# Side-chain swaps in an antibody Fv against a DUF3168 protein

The surface that this antibody Fv covers on its target, a DUF3168 domain-containing protein from Sphingosinicellaceae, is built from alanine-rich helices and the loops beside them. Much of it presents small nonpolar side chains and exposed backbone, with arginines forming a positive patch to one side.

The target sequence is: MSASLAVQQALVAALGGVPGVTGVYDGPALDAAAPYLVIGPDLMGDAGHKSGAAHEHRVAVTAWDERPGVARLKQLLGAVEAAVAGLSGEWAGHRIISARLLRQSLGNPQDGWRPGLIELRIVTEAI

The starting design is: VH: QVQLVQSGAEVKKPGASVKVSCKAFGYNFNYQAIHWVRQAPGQGLEWVGWILPGGGATNYAQKFQGRVTMTRDTSISTAYMELSRLRSDDTAVYYCAREDPQLKALDIWGQGTMVTVSS VL: DIQMTQSPSSVSASVGDRVTIACRASESIHNGLNWYQQRPGKAPQLLIYAASSLLSGVPSRFSGSGSGTDFTLTINSLQPEDFATYYCQQSYDLLYTFGGGTKLEIK

Co-folded model of the target and the binder:
């Protein structure tokens, strides 16, 4: 099982539990109701340690909302950050060692939809 | 098998705090939000807030912001709600309830905890 | 906050009657509406989620309909055990809200 699949499964489980989110998707979400979350893109690399069993993942999570104000989107980004900070456990043969926010931002609306981006650093270790 | 079991009734004086516990059984506690809902005698249901136990994320109704704190202990699958600076109109049954992530609805409820605030 | 308005606040009906309870949201909530039943002295129980989806084990005489802002719970062929208070609740926003409730009394 790949470390990338492990991160995907952990994020789906953690983010799917956030109240008020209509869905969590791993690609374009046609016909999804606001607000929803999209996982990706992600990059995986060696964590650069002597053991060689650890991987670093840089993962984007995008929240989409169509309300004219930003309050709900900001609340959602905060809930996503907290849910990610609690990531733990073993997934697809890998253990989550750490997870933290690198940055977050709000984008400009396009066709009535506003994106909020969270960029994550997640470290996994093969079991 | 899936159930939520709450702590017992409390009697408090105005100005005090109360902390109600909600222990979860039979499911993975970390991935399903726990909501707190109260009901004053003869009144309707009032949503207080939620906690997502895996990371401790919370969201509170504005009415309770600054007076309520929701926490959890994932090692014993227990959620807590603490309400401070109690007043007589905080007298209510306090329920915890689980949100099913697929249903986006409160599918399992605790038995309720009566909190009475009187001088 | 999204306000949920239920009507009527109470209704009296006979066994066998058809009863309809309305719930109106202050803004569109799509199908993010749930219905709960609360019998006297008991915790609420989920009946319907996603506006119209009946929870497994709930009698088929219960049905839900609506989307957007206007929603309806219907009980066909009312039974004695349906004497209870019914609440709608929106789960579309991160801040959940309940309707004021509808008390159903058996004549």
């Amino acid at each position: 099982m790949s470390a990338s699949l492990a991160v995907q499964q952990a994020l789906v489980a953690a983010l799917g539990g956030v109240p008020g989110v209509t869905g969590v998707y791993d690609g374009p979400a046609l016909d999804a109701a606001a607000p929803y979350l999209v996982i990706g893109p992600d990059l995986m690399g060696d964590a650069g340690h002597k053991s060689g069993a650890a991987h670093e993942h840089r993962v984007a999570v995008t929240a989409w909302d169509e309300r004219p104000g930003v309050a709900r989107l900001k609340q959602l980004l905060g809930a996503v950050e907290a849910a990610v900070a609690g990531l733990s456990g073993e997934w697809a043969g890998h253990r989550i060692i750490s997870a933290r926010l690198l940055r977050q931002s709000l984008g400009n609306p396009q066709d009535g939809w506003r994106p909020g981006l969270i960029e994550l650093r997640i470290v996994t270790e093969a079991i | 098998q899936v159930q939520l079991v709450q702590s017992g009734a409390e009697v408090k004086k105005p100005g005090a705090s109360v902390k109600v516990s909600c222990k979860a059984f039979g499911y993975n506690f970390n991935y399903q939000a726990i909501h707190w809902v109260r009901q004053a005698p003869g009144q309707g249901l009032e949503w207080v807030g939620w906690i997502l136990p895996g990371g401790g994320a919370t969201n509170y109704a504005q009415k309770f912001q600054g007076r309520v704190t929701m926490t959890r202990d994932t090692s014993i699958s227990t959620a807590y709600m603490e309400l401070s600076r109690l007043r007589s109109d905080d007298t209510a049954v306090y329920y915890c309830a689980r949100e099913d992530p697929q249903l986006k609805a409160l599918d399992i409820w605790g038995q309720g905890t009566m909190v009475t605030v009187s001088s | 906050d999204i306000q949920m308005t239920q009507s009527p606040s109470s209704v009296s009906a006979s066994v066998g009657d058809r009863v309809t309870i309305a719930c109106r949201a202050s803004e569109s909530i799509h199908n993010g509406l749930n219905w709960y039943q609360q019998r006297p002295g008991k915790a609420p129980q989920l009946l319907i989620y996603a506006a119209s989806s009946l929870l497994s084990g709930v009698p088929s005489r219960f049905s839900g309909s609506g989307s957007g802002t206007d929603f309806t719970l219907t009980i066909n062929s009312l039974q004695p055990e349906d004497f209870a208070t019914y609440y709608c609740q929106q789960s579309y926003d991160l801040l959940y809200t309940f309707g004021g409730g509808t008390k159903l009394e058996i004549k």

Numbering is sequential along each chain. Binder residues are marked heavy or light, and all others belong to the target. Every structure here is a model, and each effect on binding comes from a calculation on the interface rather than from an experiment.

In the starting model, target Pro19 is surrounded by heavy Ala33, His35, Trp50 and Glu99 and by light Tyr96. Heavy Lys104 donates hydrogen bonds to the backbone of Gly16, Val18 and Val21, while heavy Tyr31 lies against Ala13, Ala14 and Trp91. The light chain meets the positive patch, Arg67 and Arg72. Each candidate is made from the best design so far and compared with it.

## Heavy L52Y + light Y92W

The candidate carrying heavy L52Y + light Y92W is predicted to bind worse and is set aside. Heavy Leu52, in CDR-H2, rests on Gly17 and Val18. Light Tyr92, in CDR-L3, lies against Ala34 and Arg72, hydrogen bonding to the alanine's backbone and to the arginine. Both replacements are bulkier and may crowd the interface, but the candidate cannot be placed reliably on the target, and neither swap can be blamed alone.

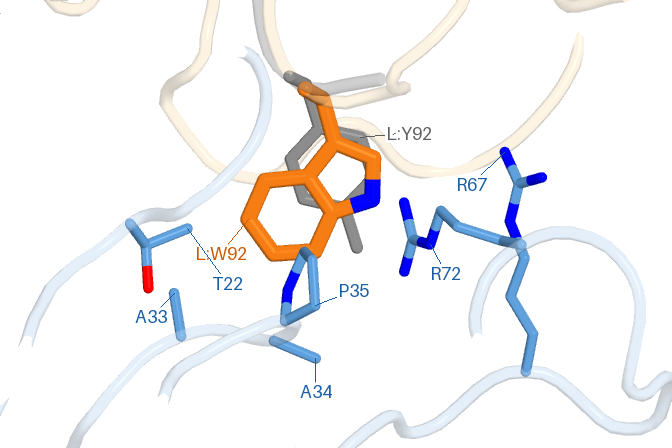
Light Y92W is shown with the old side chain gray, the new one orange and target residues, including Ala34, Arg67 and Arg72, blue. Only one of the repeated predictions is pictured each time, with dashes for its possible hydrogen bonds; the description keeps to bonds found in a majority of the models.

## Heavy G55T

The predicted effect of heavy G55T is strongly negative, so the glycine stays. Heavy Gly55, in CDR-H2, only grazes Ala82 and Gly86, and the threonine version yields no trustworthy model of the complex. There may be too little room for a branched side chain, or the loop may need a backbone conformation that glycine adopts more easily.

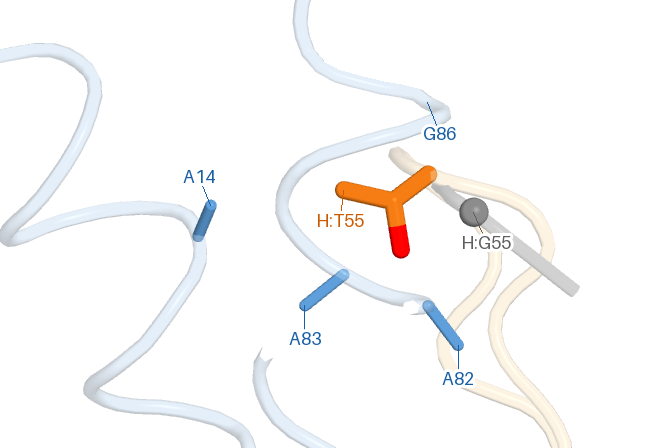
Heavy G55T appears beside target Ala82, Ala83 and Gly86.

## Light L94E

Light L94E is predicted to be highly deleterious and is discarded. Light Leu94, in CDR-L3, nestles among Gly20, Arg72, Gln75 and Leu76. How the glutamate candidate would sit is uncertain. A likely difficulty is that a carboxylate must shed water to enter this site, a cost that the nearby arginine may not repay.

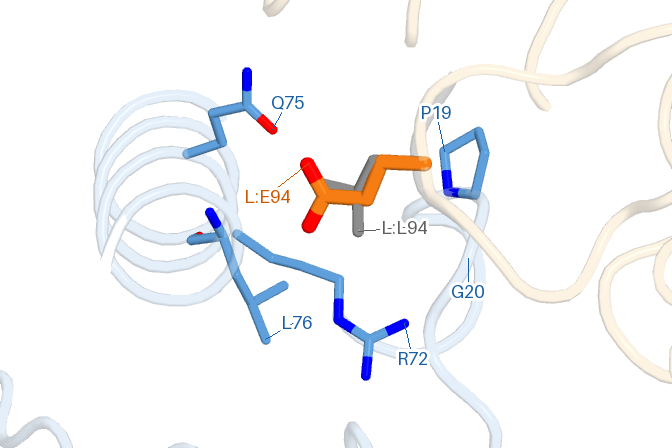
Light L94E is laid onto the earlier design's pose, among target Gly20, Arg72, Gln75 and Leu76.

## Light Y92Q + L94M

With light Y92Q + L94M, the Fv is predicted to bind better, and this becomes the best design so far. Light Gln92 keeps the hydrogen bond to the Ala34 backbone but gives up the tyrosine's packing and its bond to Arg72. Light Met94 lies against Gln75 and Leu76, without the leucine's contacts to Gly20 and Arg72. Elsewhere, heavy Ala57 comes to rest on Ala79.

The backbone bond evidently needs no aromatic ring, and flexible, nonpolar methionine may adapt well to the helix surface. Because the swaps arrive together, their separate contributions are unknown.

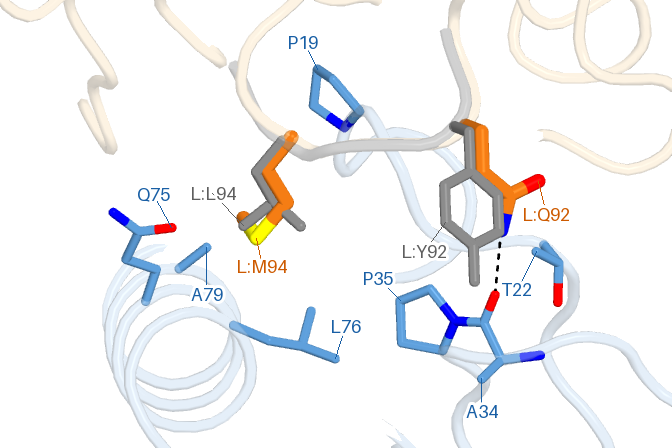
Light Y92Q + L94M is drawn with target residues including Ala34, Gln75 and Leu76.

## Light D93Q + M94V

Light D93Q + M94V is predicted to be very harmful, and neither swap is kept. Light Asp93 forms salt bridges with Arg67 and Arg72, whereas glutamine merely leans on Arg72. The shorter light Val94 reaches Leu76 but not Gln75. Heavy Ala57 shifts from Ala79 to Ala82, heavy Trp50 meets Ala79, and light Leu95 meets Gln75. These new contacts apparently fail to offset the lost charge pairing, the shorter reach, or both.

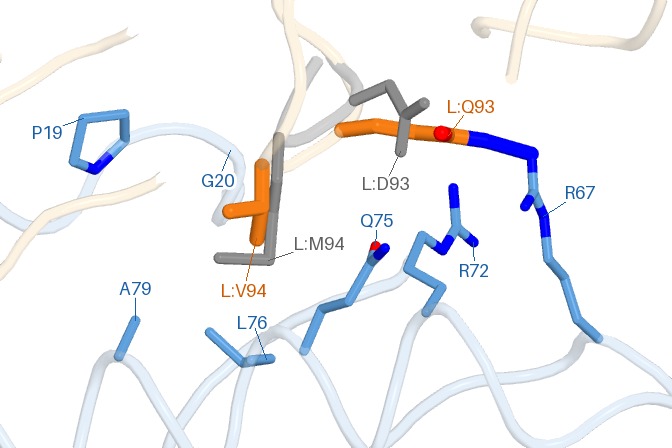
Light D93Q + M94V is shown near target Arg67, Arg72, Gln75 and Leu76.

## Heavy E99N + light M94T

The combination heavy E99N + light M94T is predicted to bind far worse and is dropped. Heavy Glu99, in CDR-H3, presses against Pro19, while asparagine only brushes Gly17 and Pro19. Light Thr94 trades packing on Gln75 and Leu76 for a hydrogen bond to the Pro19 backbone.

Heavy Lys104 also loses its bonds to Gly16 and Val18 and now touches Thr22. Heavy Trp50 gains Ala79 as heavy Ala57 moves from there to Ala82. Both the thinner packing and the disturbed lysine plausibly contribute to the decline.

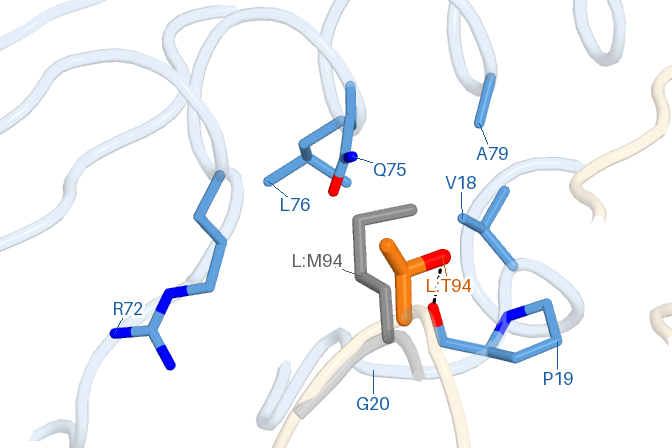
Light M94T is seen with target Pro19, Gln75, Leu76 and their neighbors.

## Heavy Y31F + H35Q

For heavy Y31F + H35Q, the predicted effect is large and negative, leaving the best design so far unchanged. In CDR-H1, phenylalanine removes the hydroxyl from the ring that covers Ala13, Ala14 and Trp91, while glutamine replaces the histidine ring beside Pro19. No dependable bound arrangement emerges, so the new contacts are unknown. Either chemically modest swap could be responsible.

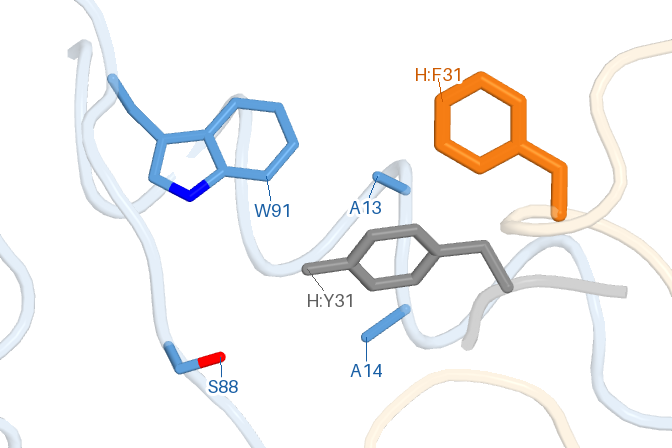
Heavy Y31F is pictured with target Ala13, Ala14, Ser88 and Trp91.

## Heavy N59H + light E27W

Heavy N59H + light E27W is predicted to be strongly deleterious and is not carried forward. Heavy His59, in CDR-H2, settles against Gln75, which the asparagine scarcely reaches. In CDR-L1, however, light Glu27 has a salt bridge to Arg67, and tryptophan makes no lasting contact in its place. Heavy Tyr31 also loses Ala14, and heavy Ala57 loses Ala79. The missing salt bridge is a reasonable suspect, although this pair does not isolate it.

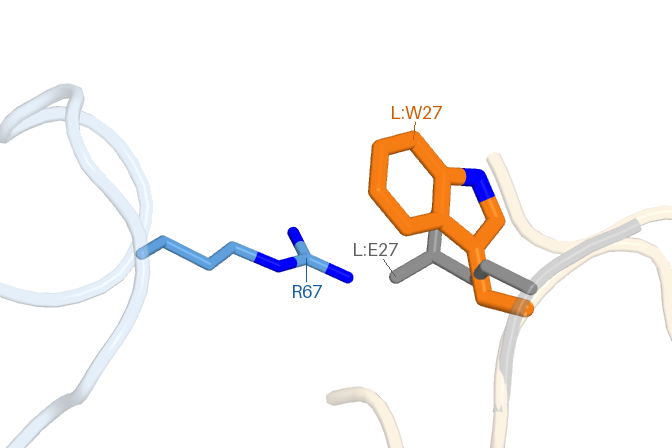
Light E27W is drawn with target Arg67.

## Heavy Q102E

The heavy Q102E candidate is predicted to bind worse, so glutamine is retained. Neither residue at this CDR-H3 position stays in touch with the target, and the contacts do not explain the result.

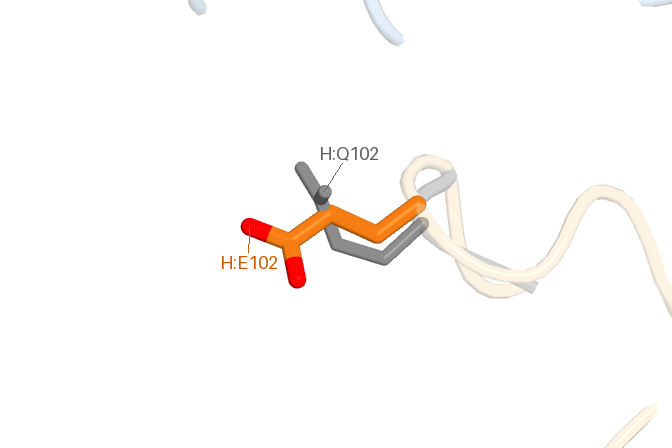
Heavy Q102E is shown with no target residue close enough to be drawn.

## Light D93L

Light D93L is predicted to be harmful, and the aspartate remains. Leucine lies against Arg72 but cannot form the salt bridges to Arg67 and Arg72, and heavy His35 loses contact with Pro19. This single swap suggests that the arginine patch is better served by a negative charge than by nonpolar packing, in agreement with the earlier candidate containing light D93Q.

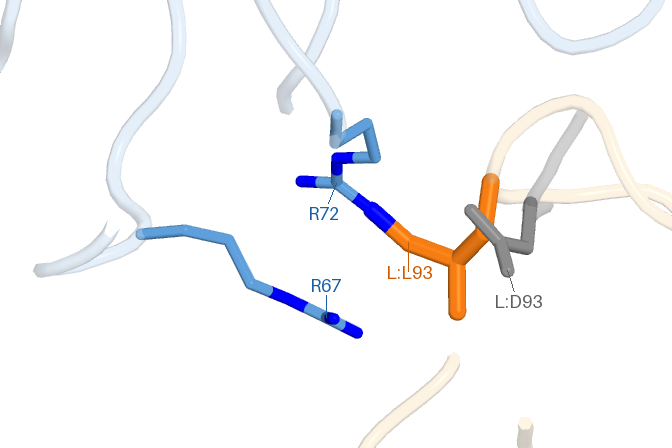
Light D93L appears next to target Arg67 and Arg72.

## Heavy Y31D

Heavy Y31D has a strongly negative predicted effect and is rejected. Tyrosine offers a broad ring to the nonpolar patch of Ala13, Ala14 and Trp91. With aspartate, the placement of the Fv is unresolved. A short, charged side chain probably covers this patch poorly and is costly to bury there.

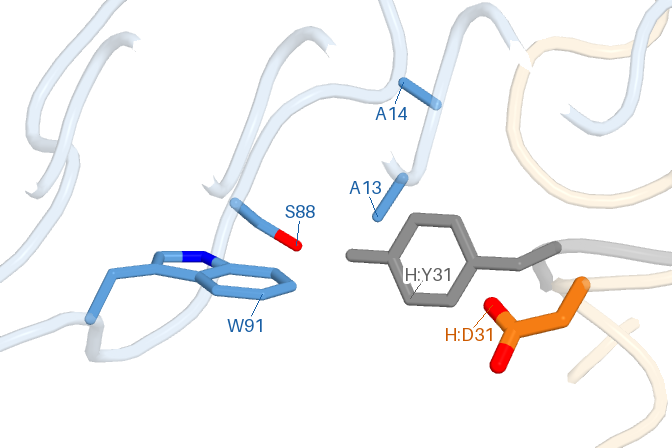
Heavy Y31D is shown alongside target Ala13, Ala14, Ser88 and Trp91.

## Heavy E99L

With heavy E99L, the Fv is predicted to bind much worse, so the glutamate stays. Leucine preserves the contact with Pro19, but heavy Lys104 loses its hydrogen bonds to Gly16 and Val18, and heavy Leu52 exchanges Gly17 for Ala83. The same lysine bonds disappear in the candidate containing heavy E99N. The glutamate's charge may therefore hold the lysine in position, a role that neither neutral replacement fills.

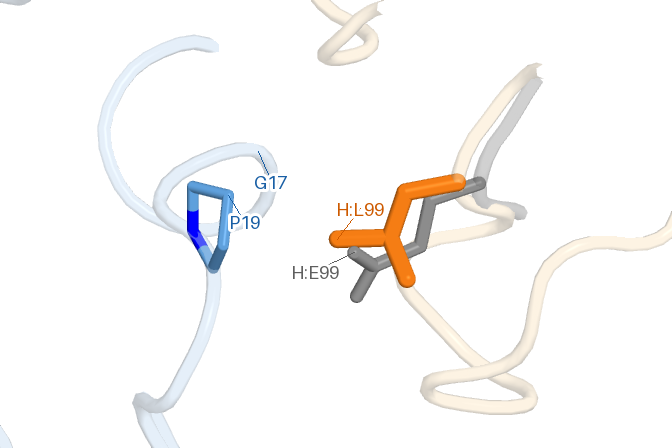
Heavy E99L is pictured beside target Gly17 and Pro19.

## Heavy Y31L + K104N

Heavy Y31L + K104N is predicted to be severely deleterious, and both swaps are discarded. Heavy Leu31 only skims Ala13, Ala14 and Gly17 and no longer reaches Trp91. Heavy Asn104 makes faint contact with Val21 in place of the lysine's backbone hydrogen bonds, and heavy Ala57 leaves Ala79. Both new side chains seem too short for their sites, though the loss cannot be divided between them.

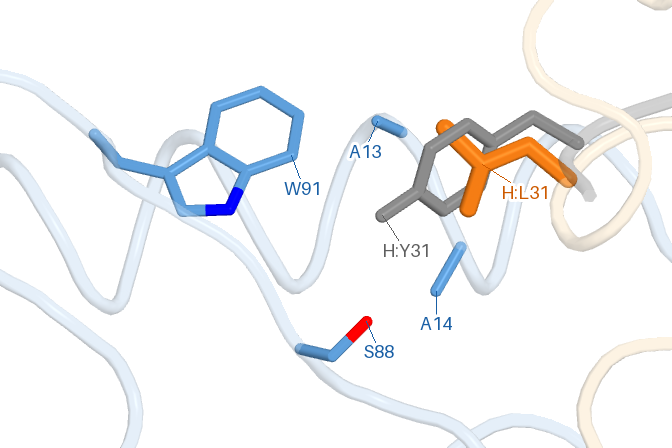
Heavy Y31L is drawn with target Ala13, Ala14, Ser88 and Trp91.

## Heavy G54I

Heavy G54I is predicted to be beneficial and joins the best design so far. Heavy Gly54, in CDR-H2, meets Gly86 through a hydrogen bond between backbones, whereas isoleucine packs against Gly86 and Leu87. The gain probably comes from covering nonpolar surface that glycine leaves open. The contrast with heavy G55T suggests that neighboring glycines can differ sharply in their room for a side chain.

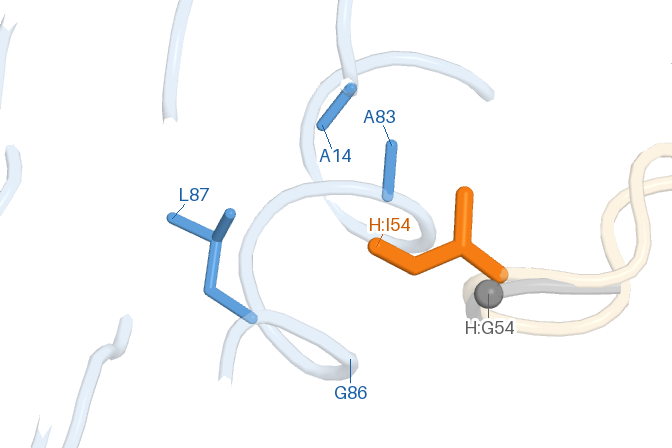
Heavy G54I is seen with target Ala14, Ala83, Gly86 and Leu87.

## Heavy G54I + light Y92Q + light L94M

The best design overall carries heavy G54I + light Y92Q + light L94M and is predicted to bind far better than the starting design. Its interface is modelled with confidence and retains the original contacts around Pro19 and the salt bridges. In this model, light His30 also rests on target Ala33, and light Met94 reaches Arg72 as well as Gln75 and Leu76.

Its sequence is: VH: QVQLVQSGAEVKKPGASVKVSCKAFGYNFNYQAIHWVRQAPGQGLEWVGWILPIGGATNYAQKFQGRVTMTRDTSISTAYMELSRLRSDDTAVYYCAREDPQLKALDIWGQGTMVTVSS VL: DIQMTQSPSSVSASVGDRVTIACRASESIHNGLNWYQQRPGKAPQLLIYAASSLLSGVPSRFSGSGSGTDFTLTINSLQPEDFATYYCQQSQDMLYTFGGGTKLEIK

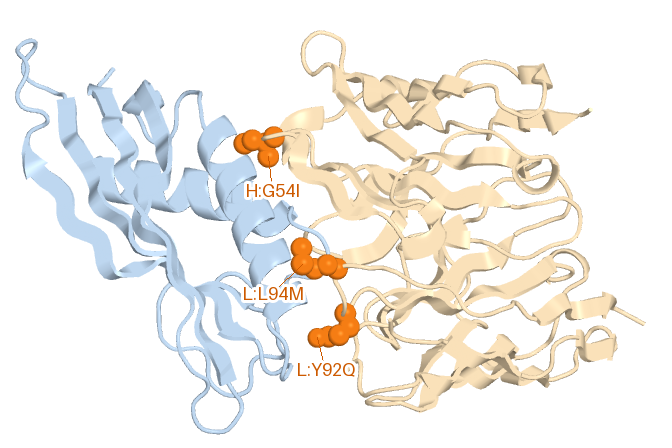
The whole final complex is shown with the target pale blue, the binder pale orange and the side chains that differ from the start as orange spheres.

## What the target asks of a binder

The predictions favor a binder that encloses Pro19 with heavy Ala33, His35, Trp50 and Glu99 and light Tyr96. They favor a long hydrogen bond donor, heavy Lys104, against the adjacent backbone, apparently supported by the charge of heavy Glu99. Around this center, the preferred residues are tyrosine at heavy 31 for the patch by Trp91 and acidic side chains at light 93 and probably light 27 for the arginines.

Nonpolar side chains are favored at heavy 54, where isoleucine reaches Leu87, and at light 94, where methionine does well in combination with glutamine at light 92. The predictions argue against acidic residues at heavy 31, heavy 102 and light 94, against threonine in place of heavy Gly55, and against giving up the charge at heavy 99 or light 93, even for a side chain that still packs against the target.